# A helical minibinder against CheW from Leptonema illini

CheW is a coupling protein of bacterial chemotaxis. The site addressed on the Leptonema illini protein combines a hydrophobic patch of strands and loops with a neighbouring helical stretch, bordered by glutamates. The 85-residue binder meets it mainly through its second and third helices. All structures and binding outcomes here come from a model, and none has been measured.

Target sequence: MNEIQTNLENSEDRQFLVFSAGQETFGIDLLHVREILEPRNMSAVPLTPQFVRGILNLRGEVIPVIDLSQRFWNRPPDSRRRPVIIIIEEQSESGPVALGLYVEGVNEVLTIHPSKIEAAPSFGASVRTDFIEGLAPTIEGHFLIILKLASVLDLNELSEWMVKETENASA

Starting binder: GKSVKELIKELAKELKEFIEKKEKGEVSKEEQEKFLKDFREKGKVILKAYKKNKKNIDFDDPDFIAALFEFFKLYVIFLYLLQNQ

Predicted complex (target, then binder):
Amino acid sequence: MNEIQTNLENSEDRQFLVFSAGQETFGIDLLHVREILEPRNMSAVPLTPQFVRGILNLRGEVIPVIDLSQRFWNRPPDSRRRPVIIIIEEQSESGPVALGLYVEGVNEVLTIHPSKIEAAPSFGASVRTDFIEGLAPTIEGHFLIILKLASVLDLNELSEWMVKETENASA
Amino acid sequence: GKSVKELIKELAKELKEFIEKKEKGEVSKEEQEKFLKDFREKGKVILKAYKKNKKNIDFDDPDFIAALFEFFKLYVIFLYLLQNQ
Repeated sequence: MNEIQTNLENSEDRQFLVFSAGQETFGIDLLHVREILEPRNMSAVPLTPQFVRGILNLRGEVIPVIDLSQRFWNRPPDSRRRPVIIIIEEQSESGPVALGLYVEGVNEVLTIHPSKIEAAPSFGASVRTDFIEGLAPTIEGHFLIILKLASVLDLNELSEWMVKETENASA
Repeated sequence: GKSVKELIKELAKELKEFIEKKEKGEVSKEEQEKFLKDFREKGKVILKAYKKNKKNIDFDDPDFIAALFEFFKLYVIFLYLLQNQ
């Protein structure tokens, strides 16, 4: 083996699945990615926010799906693009738990050294800075927005939603 | 006191238990109303704890992220079951 493989052999390097939403390019740590699905029918769940596209059944597992265009900008995804669903997974004490992200396309996997990841700017970002773990430069002066997973489900918004919608459901 | 993460995990456990009973047809109308009232009050407690302690939360903690995902999944399932009563 030679120097061509150095980035893949560096234990500090991170691999990111690169995907598109709006006019931005995002990255999510490949370690969180379970699989990528072509769009499929989902069951709508009334009384959920517009960013909840619905639930899907994947081999007996019920997975809620979040529409990232709705989540970030309160706008539907561009219908001219070929959307995909990224299934992400986290390990909990009771086993793995999965969430679907409906995005406007998947591009590639990039390997990035942590030293190249910069802090989000304090203002002027096209998405709220609380969604941003960091920025990594890509070819030709563009940036990859590394997504902060905890911010996809903002606890403040979720808590307010649960209070409001359970009142409606009990009616 | 209990951390935000602990509060979320406890509420998720209660929600999971309620869902299981409801799927078995073991929840009366009165029990459901009581659960919803209690659930809303616990939601308010979590919101208050979050706003008070937001600066001290490790949002990169995988266990915290998993707790959020699990709670969200269970809550969406819960709403689905309520609509199909």

Swaps always refer to the binder, and each design is built from, and compared with, the best design so far.

## 1. R40N/Y50M/F59Y

R40N/Y50M/F59Y leaves predicted binding about the same and is not kept. In helix 2, binder Asn40 gives up arginine's contacts with target Val163 and Thr166 but hydrogen-bonds to Glu167, perhaps an even trade. Binder Met50 and Tyr59 retain their predecessors' partners.

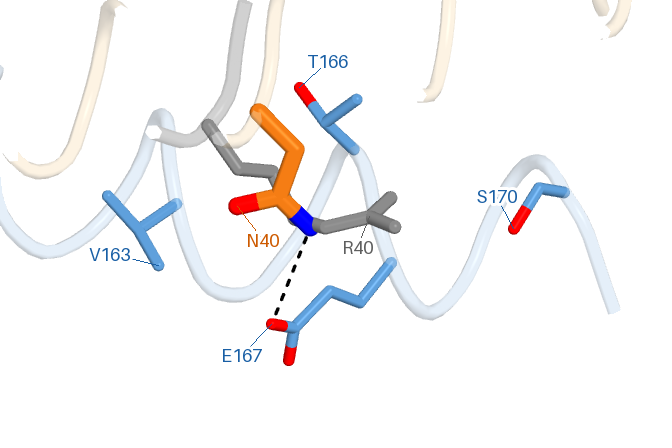
R40N near target Val163, Thr166 and Glu167, with the old side chain gray, the new one orange and target residues blue. In every panel, a dashed line is a polar contact in that particular model; the text goes by what most predictions agree on, which may be fewer bonds.

## 2. F59M/K73F/I77F

With F59M/K73F/I77F, the model sees no real change, and the swaps are dropped. In helix 3, binder Phe73 adds target Val62 to the existing Pro64 contact, while Phe77 largely loses Val62. These shifts may cancel. Binder Met59 still touches target Ala150.

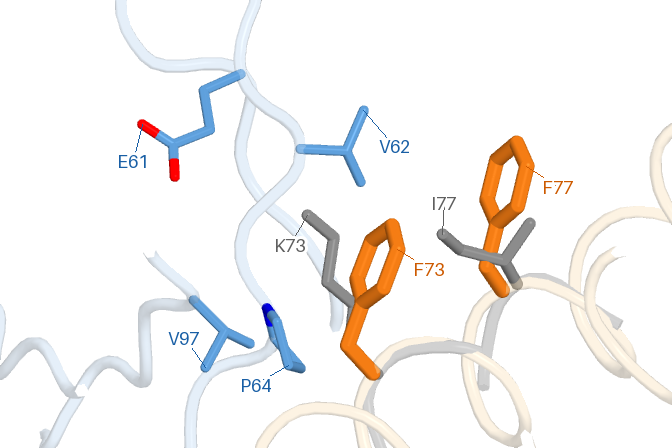
K73F and I77F beside target Val62 and Pro64.

## 3. L47M/A66L/F71M

L47M/A66L/F71M is predicted to bind worse and is set aside. Binder Met47 loses target Asn156, while Met71 keeps Met162. Binder Leu66 extends to target Gln91 and Val97 as Phe69 loses Val97, so the added bulk may displace a neighbour. No swap can be blamed individually.

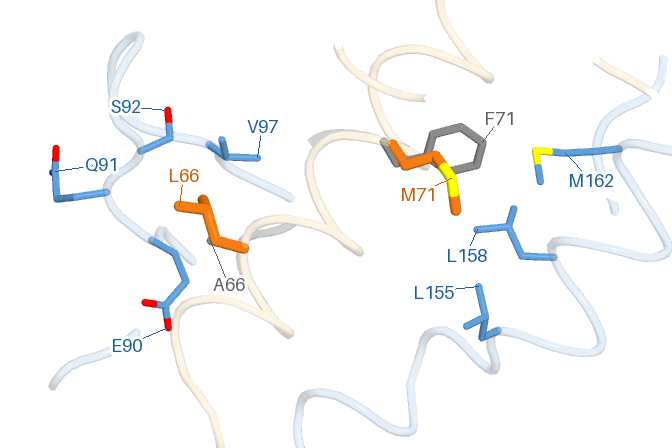
A66L and F71M with target Glu90, Val97 and Met162.

## 4. L68F/F69I

L68F/F69I brings a predicted loss and is discarded. Binder Phe68 leaves target Ala150 and spreads over Leu153, Asp154, Leu155 and Leu158. The shorter Ile69 no longer reaches target Ile88 or Leu99, which suggests that it leaves part of the hydrophobic patch uncovered.

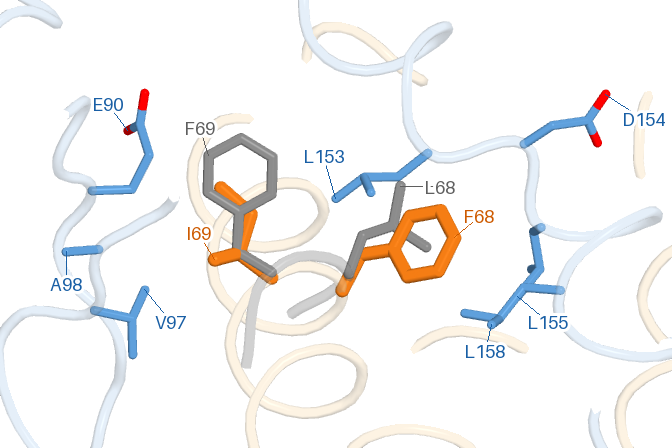
F69I and L68F among target Val97, Leu153, Leu155 and Leu158.

## 5. G43M

G43M is predicted to improve binding and gives the best design so far. Binder Gly43, in helix 2, only grazes the target helix, whereas methionine rests against target Ser159 and Met162. This lone swap probably works by filling a gap with a flexible, nonpolar side chain. Glycine is also a poor helix former.

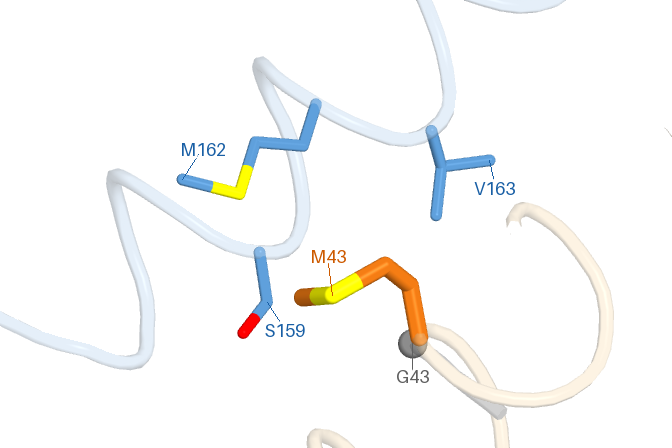
G43M facing target Ser159, Met162 and Val163.

## 6. M43E/K44L/V76E

M43E/K44L/V76E produces a large predicted loss and is rejected. The model cannot place this binder reliably, so its contacts are unknown. Previously, binder Met43 lay against target Met162, Lys44 against Val163 and Val76 against Val45. Pressing the charged Glu43 and Glu76 onto nonpolar surfaces is a plausible cause.

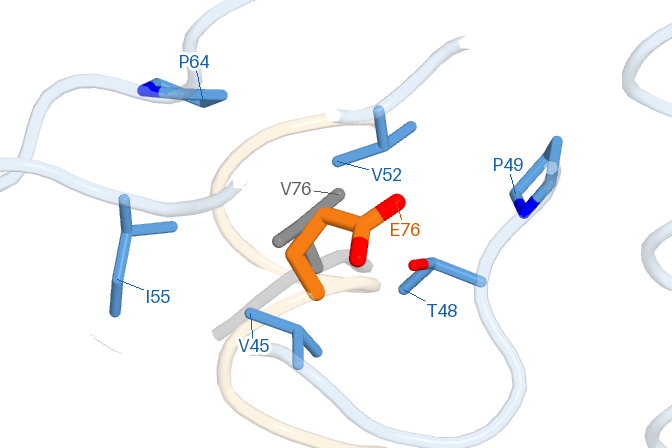
V76E near target Val45, Val52, Ile55 and Pro64.

## 7. L47R/F69R

L47R/F69R yields a predicted gain and becomes the best design so far. Like the leucine it replaces, binder Arg47 lies along target Ser159 and Glu160, but it also hydrogen-bonds to Ser159 and the Asn156 backbone. Binder Arg69 covers less than phenylalanine did, though its long chain still reaches target Leu99 and Leu153.

Elsewhere, binder Asp60 gains a salt bridge to target Lys148, while binder Lys51 loses one to target Glu160. Added positive charge may suit this acidic target, but the two arginines cannot be credited separately.

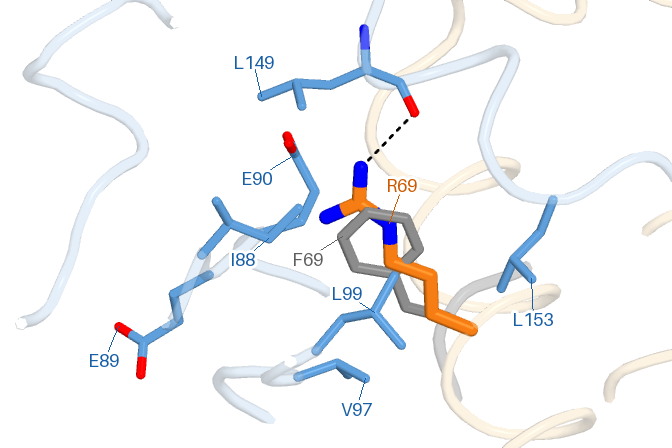
F69R among target Ile88, Glu90, Leu99 and Leu153.

## 8. R47E/E70L/F78L

R47E/E70L/F78L is far less likely to bind, by the model, and is abandoned. No dependable arrangement of the complex emerges. Binder Glu47 would replace arginine's hydrogen-bond donors with a negative charge beside target Glu160, making it a natural suspect. The other swaps may contribute: binder Glu70 had touched target Val97, and Phe78, with no stable target contact, could matter to the fold.

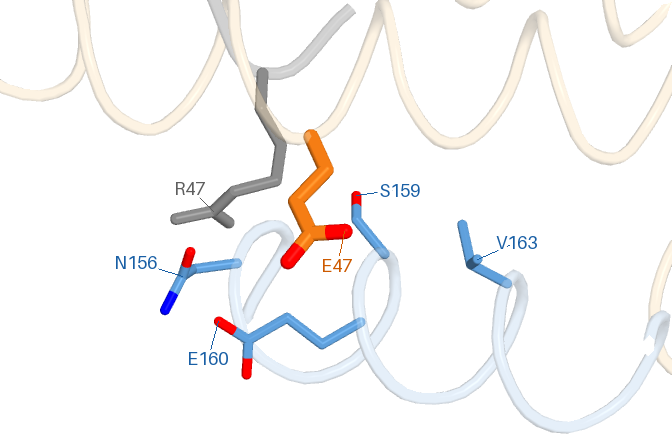
R47E beside target Asn156, Ser159 and Glu160.

## 9. R47K/D63E/I65V

Predicted binding holds level with R47K/D63E/I65V, so Arg47 stays. Binder Lys47 exchanges arginine's hydrogen bonds for a salt bridge to target Glu160, suggesting that either basic residue fits. Binder Glu63 hydrogen-bonds to the backbone of target Glu93 but remains close to its like charge. Binder Val65 preserves isoleucine's contacts.

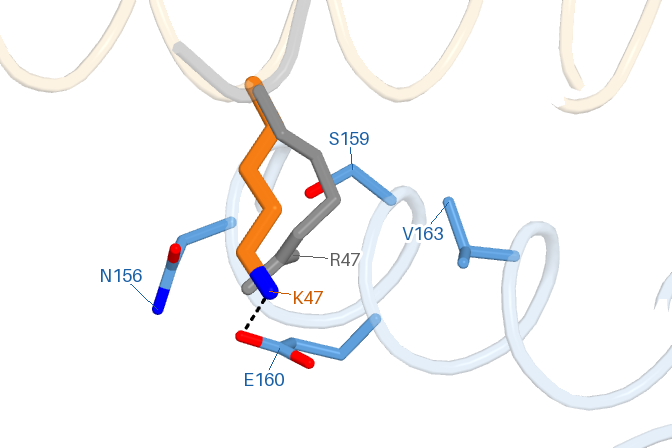
R47K beside target Asn156, Ser159 and Glu160.

## 10. F39V/D60W

F39V/D60W is predicted to impair binding severely and is not kept. Binder Phe39 had covered target Met162 and Thr166, which valine no longer reaches, and other helix 2 contacts fall away too. In the binder's loop, Trp60 touches target Lys148 but cannot form aspartate's salt bridge. Either loss could matter.

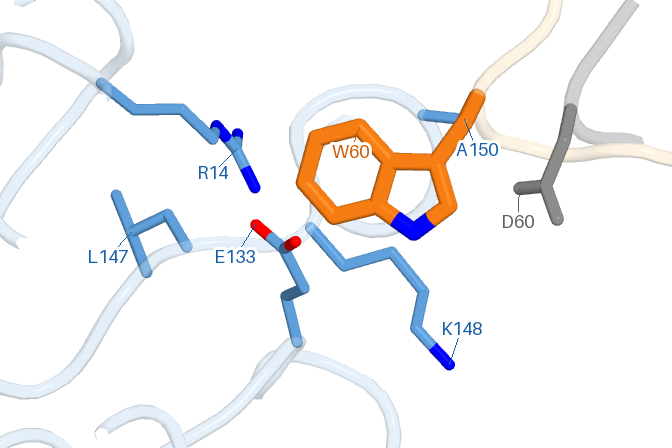
D60W near target Glu133, Lys148 and Ala150.

## 11. P62R/D63Q

P62R/D63Q makes little predicted difference and is dropped. Early in helix 3, binder Arg62 adds a salt bridge to target Glu90. Binder Gln63 removes the like charge beside target Glu93 and hydrogen-bonds to its backbone. Both look favourable, so the contacts do not explain the flat result.

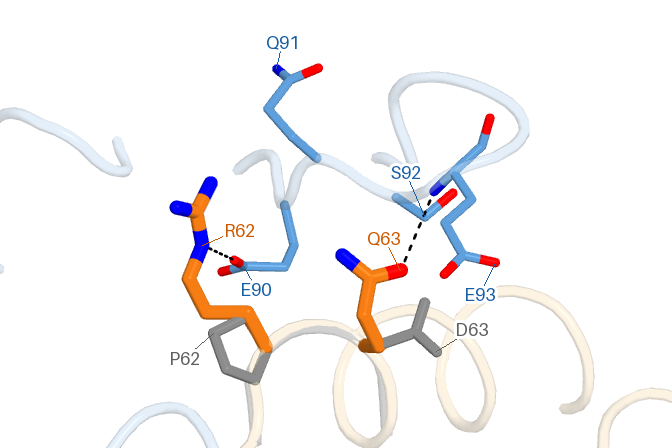
D63Q and P62R alongside target Glu90, Ser92 and Glu93.

## 12. K44N/A66L

K44N/A66L is predicted to bind worse and is set aside. Binder Asn44 still touches target Val163, and Leu66 has the same partners as alanine. However, binder Arg47 loses its hydrogen bonds, and Lys9 its salt bridge to target Glu93. Leu66 also appeared in design 3, so its bulk may disturb the fit, although it is never tested alone.

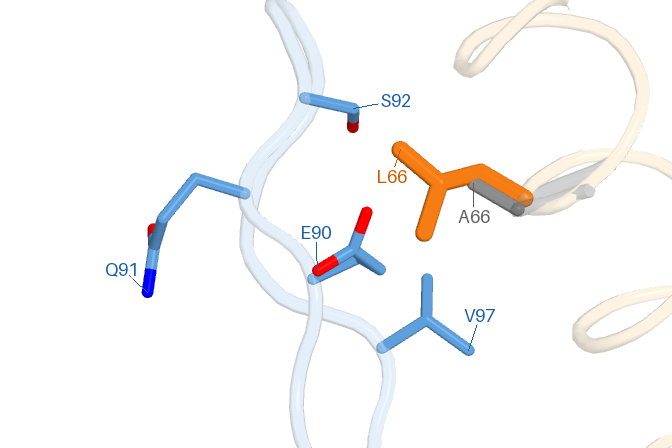
A66L against target Glu90, Ser92 and Val97.

## 13. I65E/Y80A

For I65E/Y80A the model gives a loss, and neither swap is retained. Binder Glu65 loses isoleucine's contact with target Glu90, possibly through charge repulsion. Near the other end of helix 3, Ala80 keeps target Val45 but cannot reach Ser43 or Ile55 as the tyrosine ring did.

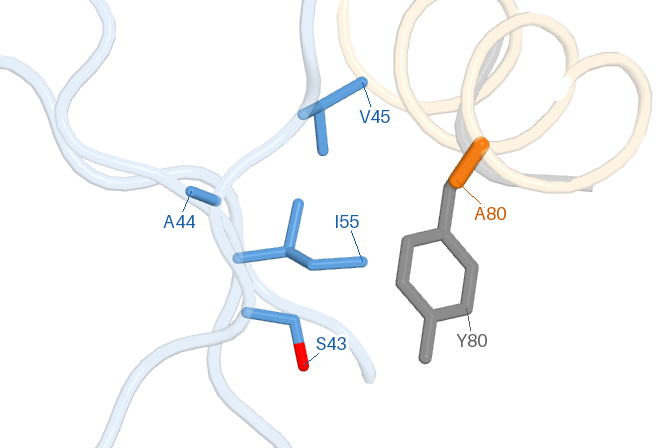
Y80A facing target Ser43, Val45 and Ile55.

## 14. P62R/R69N

P62R/R69N is less likely to bind, by the model, and is discarded. Binder Arg62 forms a salt bridge with target Glu90 and a hydrogen bond with His32. The short, polar Asn69 keeps target Leu99 but loses Leu153, and binder Asp60's salt bridge disappears. Since P62R was tolerated in design 11, suspicion falls on R69N.

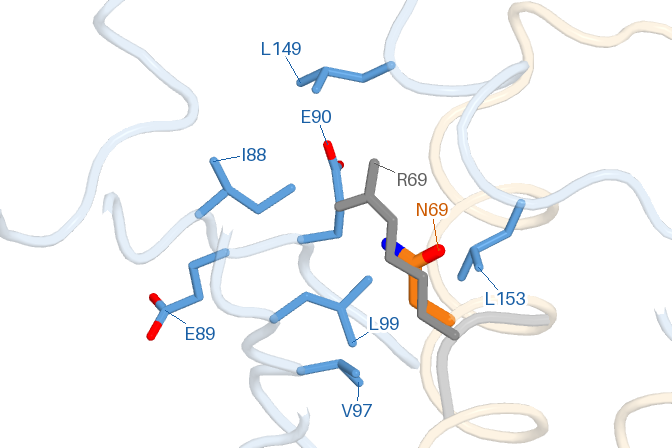
R69N among target Ile88, Glu90, Leu99 and Leu153.

## 15. R40H/D63N/Q83H

R40H/D63N/Q83H is predicted to bind better and becomes the best design so far. Where arginine hydrogen-bonded to the backbone of target Thr166, binder His40 bonds to Thr166 and the Val163 backbone. Binder Asn63 replaces a repulsive charge with hydrogen bonds to target Glu93, both side chain and backbone. Binder His83 adds target Leu47 to the existing Pro46 contact.

Any of these could contribute. Design 11 also neutralised position 63, without a predicted gain, so charge removal alone may not suffice.

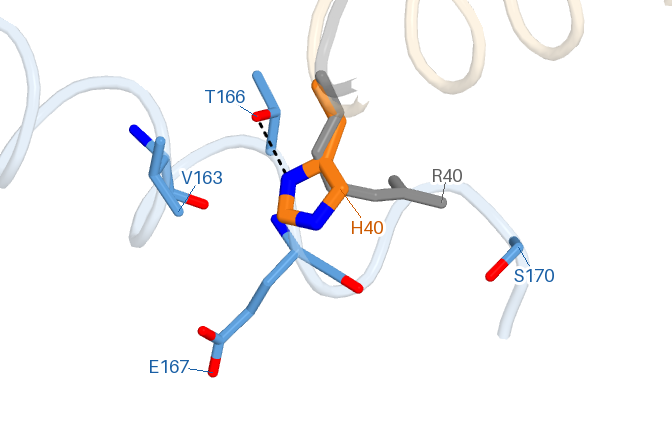
R40H against target Val163, Thr166 and Glu167.

## 16. L82K

L82K has essentially no predicted effect and is not kept. Neither leucine nor lysine at this position, late in the binder's helix 3, makes a lasting target contact, which probably explains the tolerance.

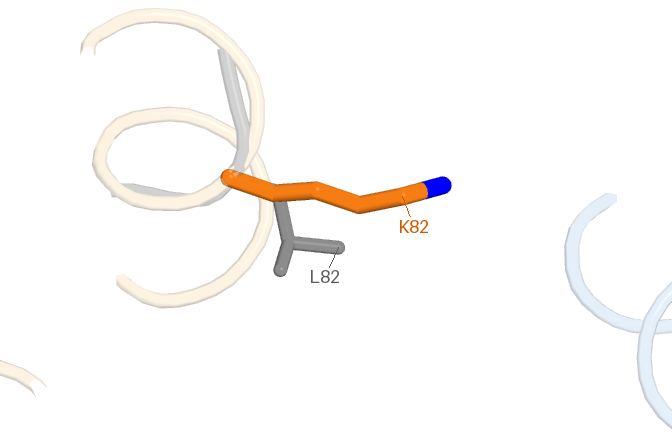
L82K, with no target residue close enough to be drawn.

## What the predictions favour

Design 15 is the best overall, carrying R40H/G43M/L47R/D63N/F69R/Q83H. It is predicted to bind far better than the starting binder, and the model is confident of its interface.

Final binder: GKSVKELIKELAKELKEFIEKKEKGEVSKEEQEKFLKDFHEKMKVIRKAYKKNKKNIDFDDPNFIAALREFFKLYVIFLYLLHNQ

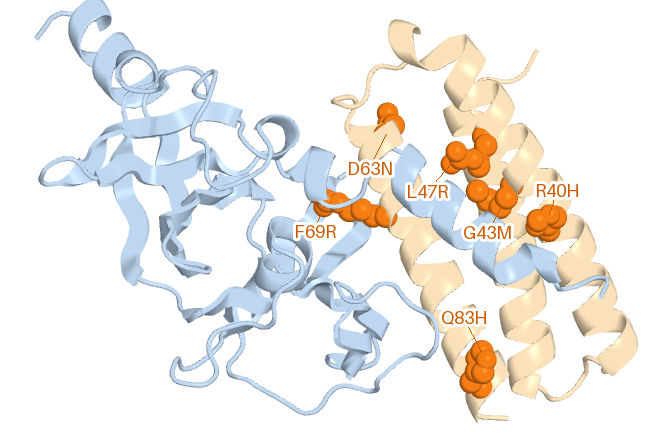
The final complex, with the target pale blue, the binder pale orange and side chains that differ from the start as orange spheres.

Helix 3 of the binder supplies the hydrophobic centre. Its Phe72, never swapped, sits among target Val52, Pro64, Ile66, Leu99, Leu153, Leu158 and Trp161, supported by binder Leu68, Tyr75, Val76 and Tyr80. At binder position 69, the predictions favour arginine or phenylalanine, probably for their reach, over isoleucine or asparagine.

Along helix 2, they favour binder Phe39 and Met43 against target Met162, His40 hydrogen-bonding around target Thr166, and arginine or lysine at position 47 near target Glu160. At the rim, the preferred design pairs binder Asp60 with target Lys148 and binder Asn63 with target Glu93.

The changes to avoid in the binder are inferred from combined swaps: glutamate at 43, 47, 65 or 76, smaller side chains at 39 or 80, and leucine at 66. Overall, the predictions favour covering the target's nonpolar surface closely and meeting its acidic border with basic or neutral hydrogen-bond donors.